# Tuning a nanobody against a Clostridium PqqD family chaperone

The target was the lasso peptide biosynthesis PqqD family chaperone from Clostridium butyricum.

Target sequence: MNNKKTKINLTLDCEVIRNLEIDDTNIDGETVMMDIENGEYYALNEVGTRVWELTKEKITINNIISILLNEYDVNADQCRESILNFIERLYYDDLIKIA

Starting nanobody, numbered sequentially along the chain: QVQLQESGGGLVQAGGSLRLSCAASERTFSDYIMGWFRQGPGKEREFAAAIGDRGSIKYYADSVKGRFTISRDNDKNTVYLQMNSLKPDDTAVYYCAASLDFIVSEDGRESDFDYWGQGTQVTVSS

Folding the sequences together gives this model.
Amino acid sequence: MNNKKTKINLTLDCEVIRNLEIDDTNIDGETVMMDIENGEYYALNEVGTRVWELTKEKITINNIISILLNEYDVNADQCRESILNFIERLYYDDLIKIA
Amino acid sequence: QVQLQESGGGLVQAGGSLRLSCAASERTFSDYIMGWFRQGPGKEREFAAAIGDRGSIKYYADSVKGRFTISRDNDKNTVYLQMNSLKPDDTAVYYCAASLDFIVSEDGRESDFDYWGQGTQVTVSS
Repeated sequence: MNNKKTKINLTLDCEVIRNLEIDDTNIDGETVMMDIENGEYYALNEVGTRVWELTKEKITINNIISILLNEYDVNADQCRESILNFIERLYYDDLIKIA
Repeated sequence: QVQLQESGGGLVQAGGSLRLSCAASERTFSDYIMGWFRQGPGKEREFAAAIGDRGSIKYYADSVKGRFTISRDNDKNTVYLQMNSLKPDDTAVYYCAASLDFIVSEDGRESDFDYWGQGTQVTVSS
């Protein structure tokens, strides 16, 4: 579906913002994102929901990681790896923009 | 690092029921989005069901809707697949899967899931 996306090499200095054309809703504490144009629906877990909230406005990946390290008891290297992978996934599905 | 172990597979006659369980060895950030996939003889592995981290959002493949129910018990780090009205076409190795990417699509892409169990065989005889 997103065949024209360029291979991305994300760094901690990259600024990201969620795709504001994607609608979302909360169902019993779980976030559902709706790409109505393409008929795609996604569910986020707790951490994904938090990142989705943080990317409502432009933010660096490093700042996302810093916030999550203060909110969760998680190893810094593990958090960095997880968040970079997650942002990359969102980019290829056009759920997030690189600013 | 996360290990997933399925159980509950076996031989059952058409029309019967089975309940699969999948226990996760640990949790890292938060509860995982979990799923079940299956691979029948000579077929590609296909999505069966997925469940959100709190169990409120559930997605099913069309082929199993109405017959299979996914559920979870987060206190036990365990997800379940209740399979009713089984048909011979449900014969497959059933795999439990966990997403580390905090996200799952409704159509159940394999690329959404990072950790996989070794699978449990379900055989439905006519």

All structures and changes in binding described here were predicted computationally, and none was confirmed by measurement.

## Trial 1: D101N

The nanobody's D101, in CDR3, only grazed target helix residues N85 and F86. Replacing it with asparagine gave a better predicted binder, and D101N entered the parent sequence. N101 grazed the same residues, so contacts did not explain the gain. Removing a negative charge beside the interface may have helped.

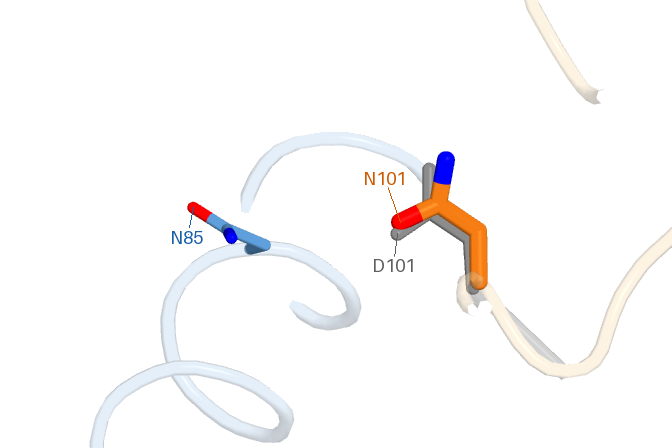
D101N beside target N85, with the old side chain in gray, the new one in orange and target residues in blue. Only one of the repeated predictions is pictured each time, with dashes for its possible hydrogen bonds; only those that persist from model to model count as bonds in the text.

## Trial 2: S30I

In CDR1, S30 made a hydrogen bond to target N45. With isoleucine there, the modelled interface deteriorated. I30 rested against target V47 and Y72, while the binder's F29 traded contact with target C79 for Q78. The added nonpolar contact apparently did not repay the lost hydrogen bond.

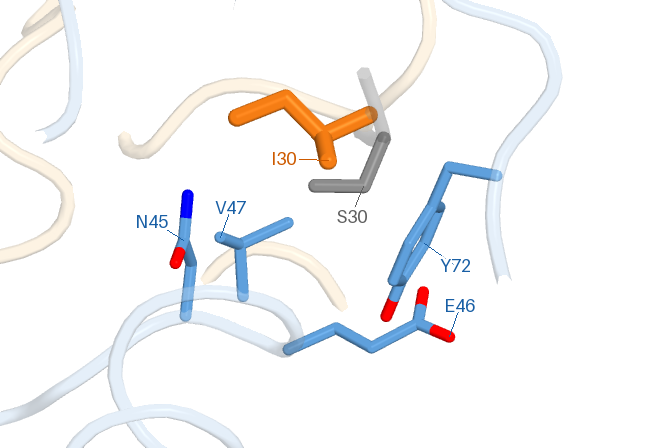
S30I with target N45, E46, V47 and Y72.

## Trial 3: F102Y

F102 in CDR3 lay against target N45, V47, G48, S82 and F86, and paired its backbone with that of N45. Tyrosine was disfavored by the calculation.

Y102 moved to target Y42, L44, F86, R89 and L90, hydrogen bonding to D93 and the R89 backbone. The binder's I103 lost most of its packing, and its L100 and N101 now bonded to target N45. The hydroxyl probably did not fit the original site, making the loop slip along the target.

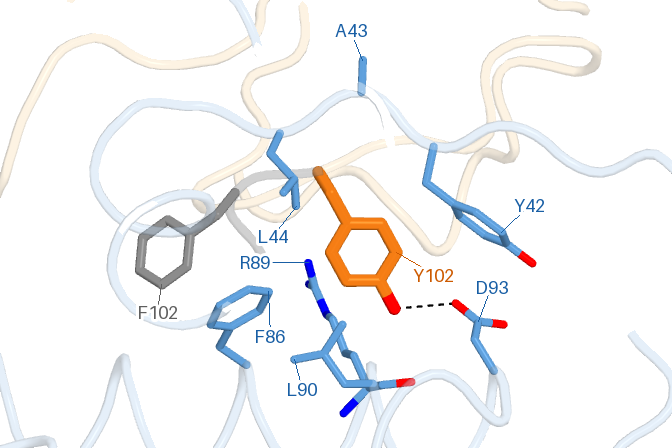
F102Y, with the old binder laid onto the new pose, near target Y42, L44, F86, R89, L90 and D93.

## Trial 4: S30L

This swap put leucine in place of the serine that hydrogen bonded to target N45. Predicted binding was weaker. L30 touched target V47, but the binder's F29 lost target Y72 and its I57 lost target I27. As with isoleucine, a larger, greasy side chain seemed a poor substitute for a small polar one.

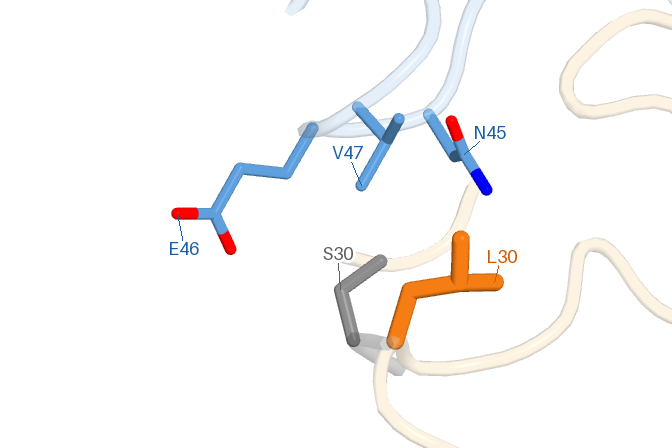
S30L with target N45, E46 and V47.

## Trial 5: G52H/F102S/R109Y

G52 in CDR2 just brushed target E30. In CDR3, F102 covered the patch around target V47 and F86, and R109 formed a salt bridge with target D93 while sitting near the like-charged R89.

The triple swap was a far poorer predicted binder, and the calculation could not place it reliably on the target. Losing the aromatic ring is a plausible cause, but the three effects could not be separated.

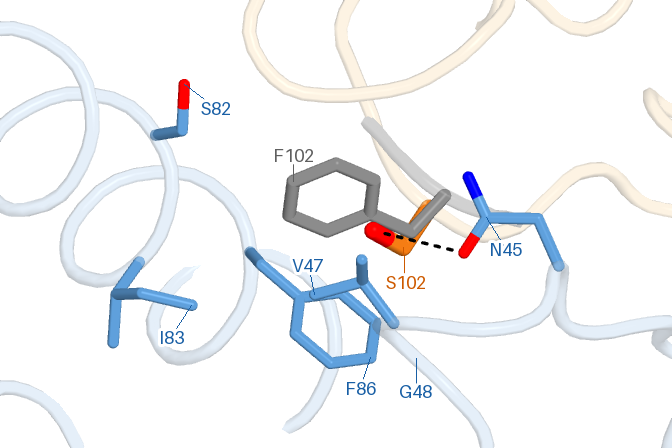
F102S with target N45, V47, G48, S82, I83 and F86.

## Trial 6: I103K

I103 in CDR3 nestled among target Y42, L44, F86 and R89. Lysine made predicted binding much weaker. K103 only skimmed target Y42, A43 and D93, and the salt bridge to target R89 passed from the binder's D112 to D114. A charged amine was probably ill suited to this largely hydrophobic site.

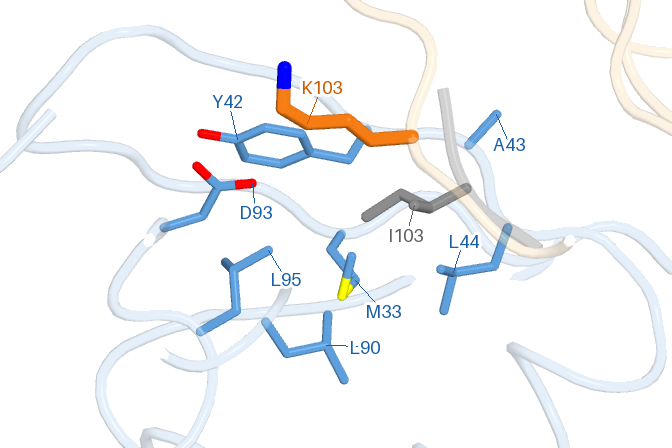
I103K with target Y42, A43, L44, L90 and D93.

## Trial 7: D107R

D107 in CDR3 had no consistent contact with the target. When it became arginine, the modelled interface improved, and D107R joined the parent sequence.

R107 lay along target E40, formed a salt bridge with it and hydrogen bonded to the N38 backbone. The binder's S105 also gained a hydrogen bond to E40. A long, positive side chain likely reached and complemented an acidic spot that aspartate could not use.

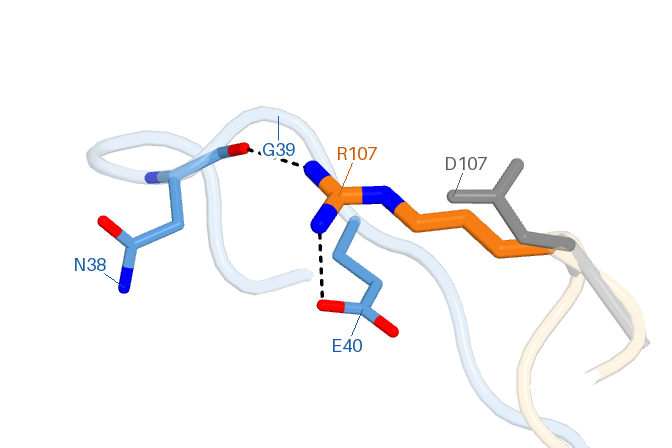
D107R with target N38, G39 and E40.

## Trial 8: Y59D

The CDR2 residue Y59 leaned on A43 in a target strand. Aspartate was strongly disfavored by the calculation. D59 made no lasting contact. The binder's S56 gained a hydrogen bond to target D28, but its D31 and S105 lost theirs to target N45 and E40. A short, charged group probably could not cover the strand as the ring had.

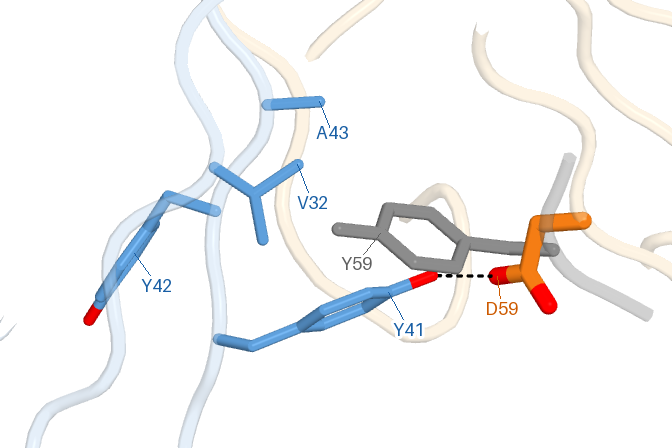
Y59D with target V32, Y41, Y42 and A43.

## Trial 9: S56A

S56 in CDR2 sat against target E30 and made a backbone hydrogen bond to it. Alanine left predicted binding about the same, so the parent sequence kept serine. A56 preserved both interactions, suggesting that the hydroxyl contributed little.

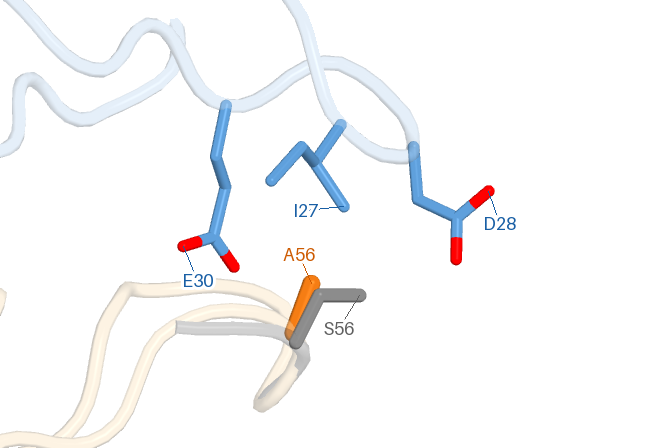
S56A with target I27, D28 and E30.

## Trial 10: D53I

D53 in CDR2 touched target N45 and hydrogen bonded to the E46 backbone, despite lying near the negative charges of E30 and E46. With isoleucine, the modelled interface deteriorated sharply.

I53 contacted all three target residues and made a backbone hydrogen bond to E30, but the bond to E46 was gone. The binder's S56 and I57 also lost some packing. Aspartate's particular fit apparently mattered more than relief from charge repulsion.

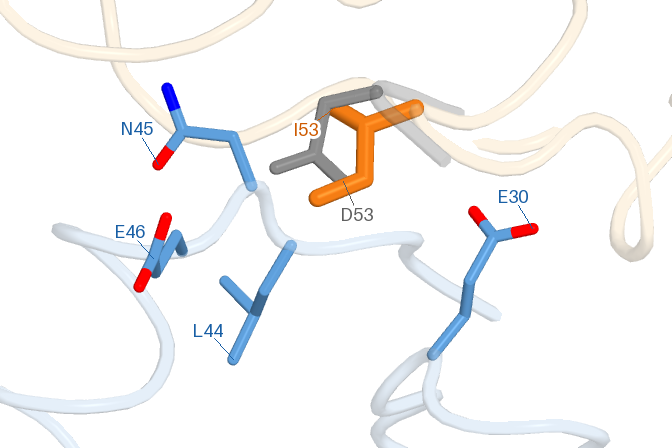
D53I with target E30, L44, N45 and E46.

## Trial 11: D53E

Here the same aspartate, bonded to the backbone of target E46, was lengthened by one methylene. The result was a much poorer predicted binder. E53 kept that bond, added a backbone bond to target E30 and stayed near the charge of E46. Those contacts did not explain so large a loss, but both swaps at this position suggest that only a short side chain fits well.

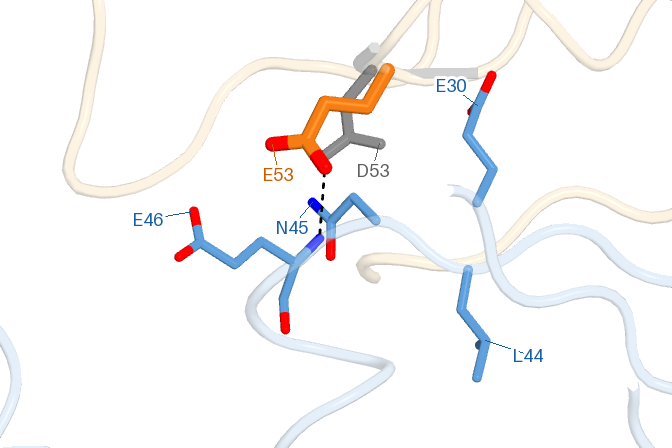
D53E with target E30, L44, N45 and E46.

## Trial 12: I33V

I33 in CDR1 pressed against target L44 and N45. Trimming it to valine made predicted binding far weaker. V33 no longer reached L44 and hardly met N45, so the missing carbon likely left a gap in a closely packed spot.

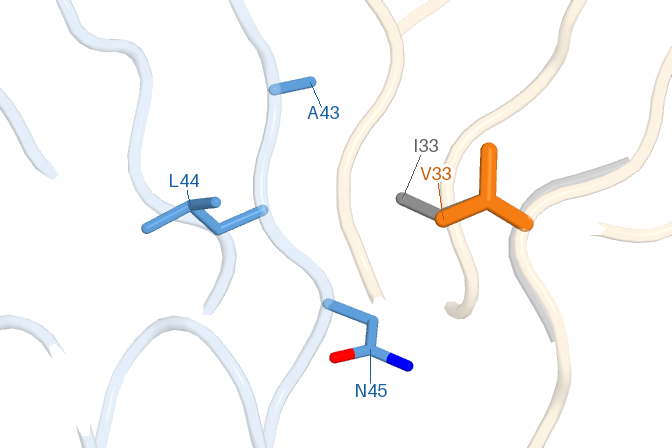
I33V with target A43, L44 and N45.

## Trial 13: F29Y/I33H/Y59W

F29 in CDR1 occupied a hydrophobic patch formed by target V47, Y72, V74 and C79. The binder's I33 touched target L44 and N45, and its Y59 touched A43. Together, the swaps were disfavored by the calculation.

Y29 kept only target V47 and V74. H33 added contact with target A43 and a hydrogen bond to the N45 backbone, while W59 spread across Y41, Y42 and A43. The binder's I57 lost its backbone bond to target E30. The losses may have outweighed the gains, though no single swap could be blamed.

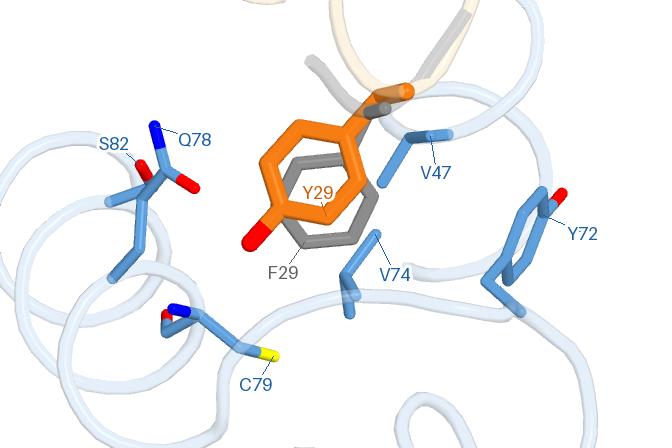
F29Y with target V47, Y72, V74, Q78, C79 and S82.

## Trial 14: R107G

R107 held a salt bridge to target E40 and a hydrogen bond to the N38 backbone. Glycine yielded a poorer predicted binder. Both interactions vanished, as did the bond from the binder's S105 to E40, although its S56 gained one to target D28. This supported the idea that arginine's own contacts had produced the earlier gain.

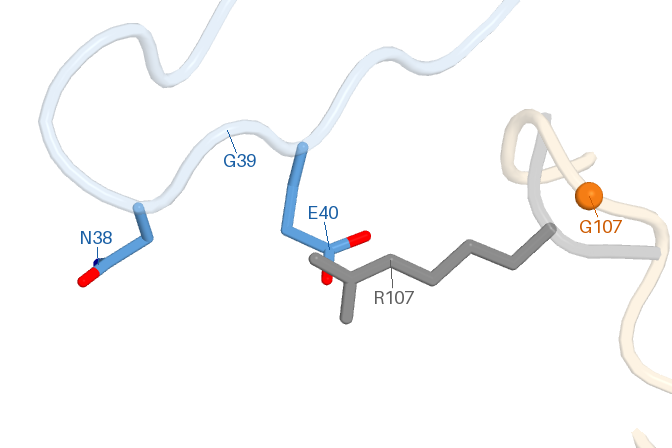
R107G with target N38, G39 and E40.

## Trial 15: F29E

Glutamate replaced the ring that lay against target V47, Y72, V74 and C79. The modelled interface deteriorated greatly. E29 found no stable partner, and the binder's I57 lost its backbone bond to target E30. The hydrophobic patch presumably offered nothing to offset the cost of burying a charge.

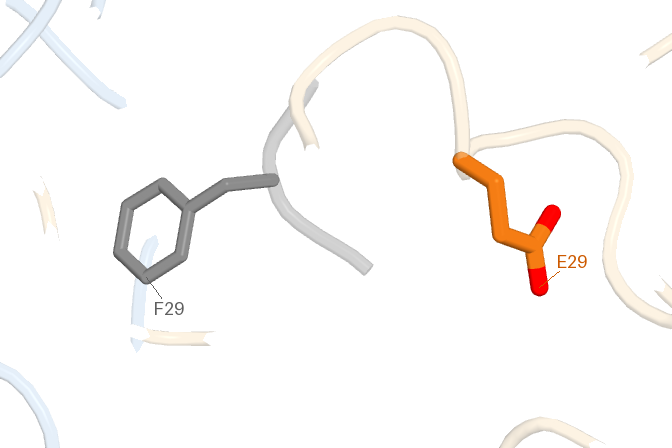
F29E, with the old binder laid onto the new pose and no target residue close enough to be drawn.

## Trial 16: F29K/F102I/S105V

The binder's F29 and F102 flanked target V47, and F102 also paired with the N45 backbone. S105 in CDR3 touched target Y42 and hydrogen bonded to E40. Predicted binding was much weaker after these swaps.

The pose shifted, and K29 had no lasting contact. I102 moved to target Y42, L44 and F86, while the binder's L100 and N101 bonded to N45, echoing the slip seen with F102Y. V105 lay on target Y41, Y42 and A43 and paired with the Y41 backbone. Losing both rings probably hurt, but their roles were not isolated.

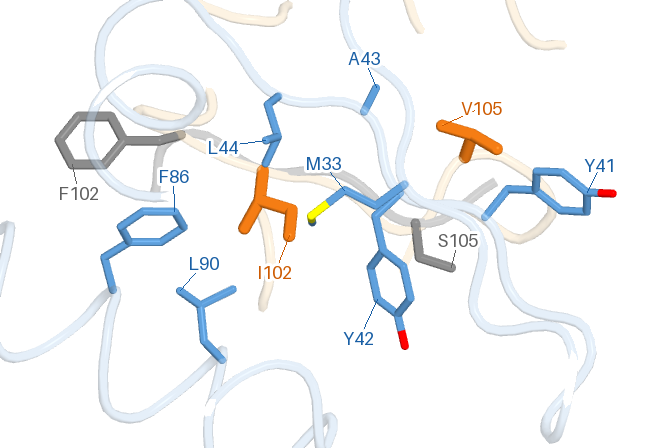
F102I and S105V with target Y41, Y42, A43, L44 and F86.

## Trial 17: S56A/L100S/D114N

S56 touched target E30 and made a backbone bond to it, whereas L100 and D114 in CDR3 had no persistent target contacts. The combination was favored by the calculation, and all three swaps entered the parent sequence.

A56 kept its hold on target E30 and also touched I27. S100 and N114 made no steady contact. Since S56A alone had changed little, the gain probably involved one or both CDR3 swaps, perhaps through loop shape or charge. The contacts did not settle it.

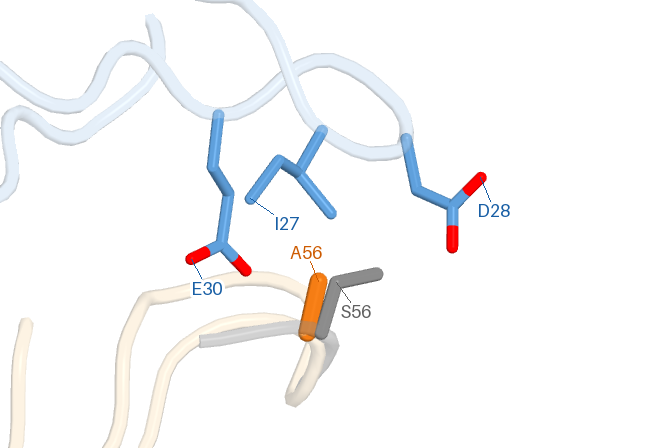
S56A with target I27, D28 and E30.

## Trial 18: D31L/N101R/R109N

D31 in CDR1 made a backbone hydrogen bond to target N45, and the binder's N101 grazed N85 and F86. R109 touched target M1 and formed salt bridges with E40 and D93, close to R89. This variant was a poorer predicted binder.

L31 and R101 kept their predecessors' contacts, but N109 lost its own, and the binder's F29 let go of target V47, Y72 and V74. Either loss could have contributed.

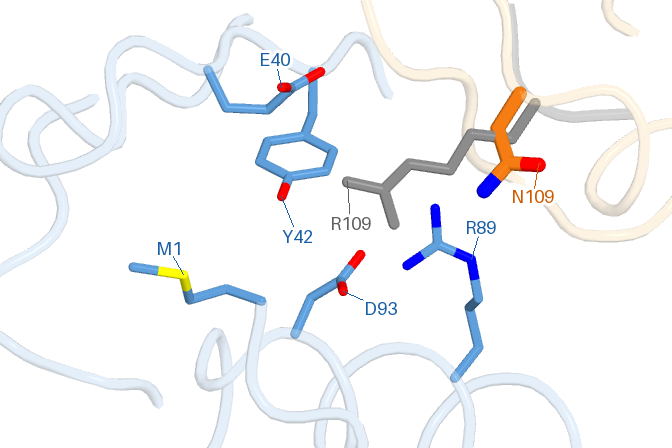
R109N with target M1, E40, Y42, R89 and D93.

## Trial 19: D112T

D112 in CDR3 formed a salt bridge with target R89. Threonine was heavily disfavored by the calculation. T112 scarcely touched R89, the binder's I103 lost contact with it too, and R109 lost its bridge to target D93. New contacts from the binder's S105 and S111 did not compensate. The aspartate likely held R89 in a position that supported the surrounding interactions.

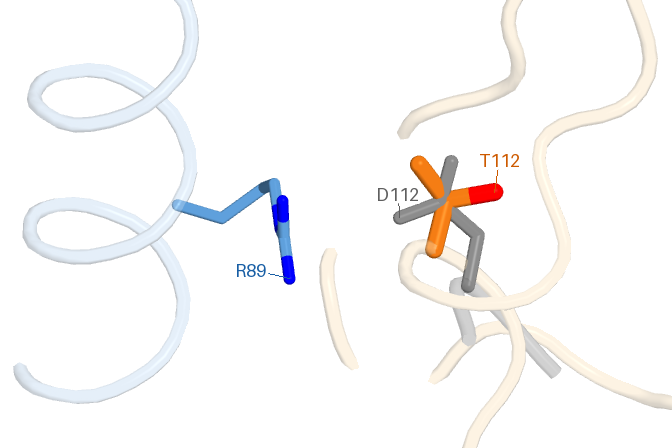
D112T with target R89.

## What this target wants from a binder

The best design came from trial 17 and carried S56A/L100S/D101N/D107R/D114N. It was a far better predicted binder than the starting nanobody, with a confidently modelled interface.

Final sequence: QVQLQESGGGLVQAGGSLRLSCAASERTFSDYIMGWFRQGPGKEREFAAAIGDRGAIKYYADSVKGRFTISRDNDKNTVYLQMNSLKPDDTAVYYCAASSNFIVSERGRESDFNYWGQGTQVTVSS

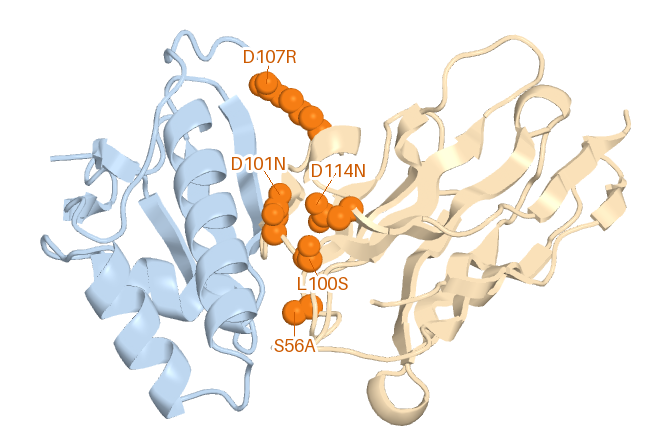
The whole final complex, with the target in pale blue, the binder in pale orange and side chains that differ from the start as orange spheres.

The predictions favor a hydrophobic core on the binder: phenylalanines at 29 and 102 on either side of target V47, isoleucines at 33 and 103 against target L44, and an aromatic ring at 59 over target A43. Backbone hydrogen bonds from CDR3 to target Y41, A43 and N45, and from CDR2 to target E30, frame that core.

Around it, they favor short polar side chains, with the binder's S30 bonding to target N45 and its D53 to the E46 backbone. They also favor complementary charges: arginine at 107 for target E40 and aspartate at 112 for target R89. The binder's R109 bridges target E40 and D93, though it was never changed alone. Asparagine is preferred to aspartate at 101, and either serine or alanine suits 56.

The calculations argue against charges at binder positions 29, 59 and 103, bulky side chains at 30 and 53, shortening I33 and adding a hydroxyl to F102. Several disfavored swaps made new contacts while disturbing existing ones, so the predictions favor keeping the core intact and adding interactions at its edge.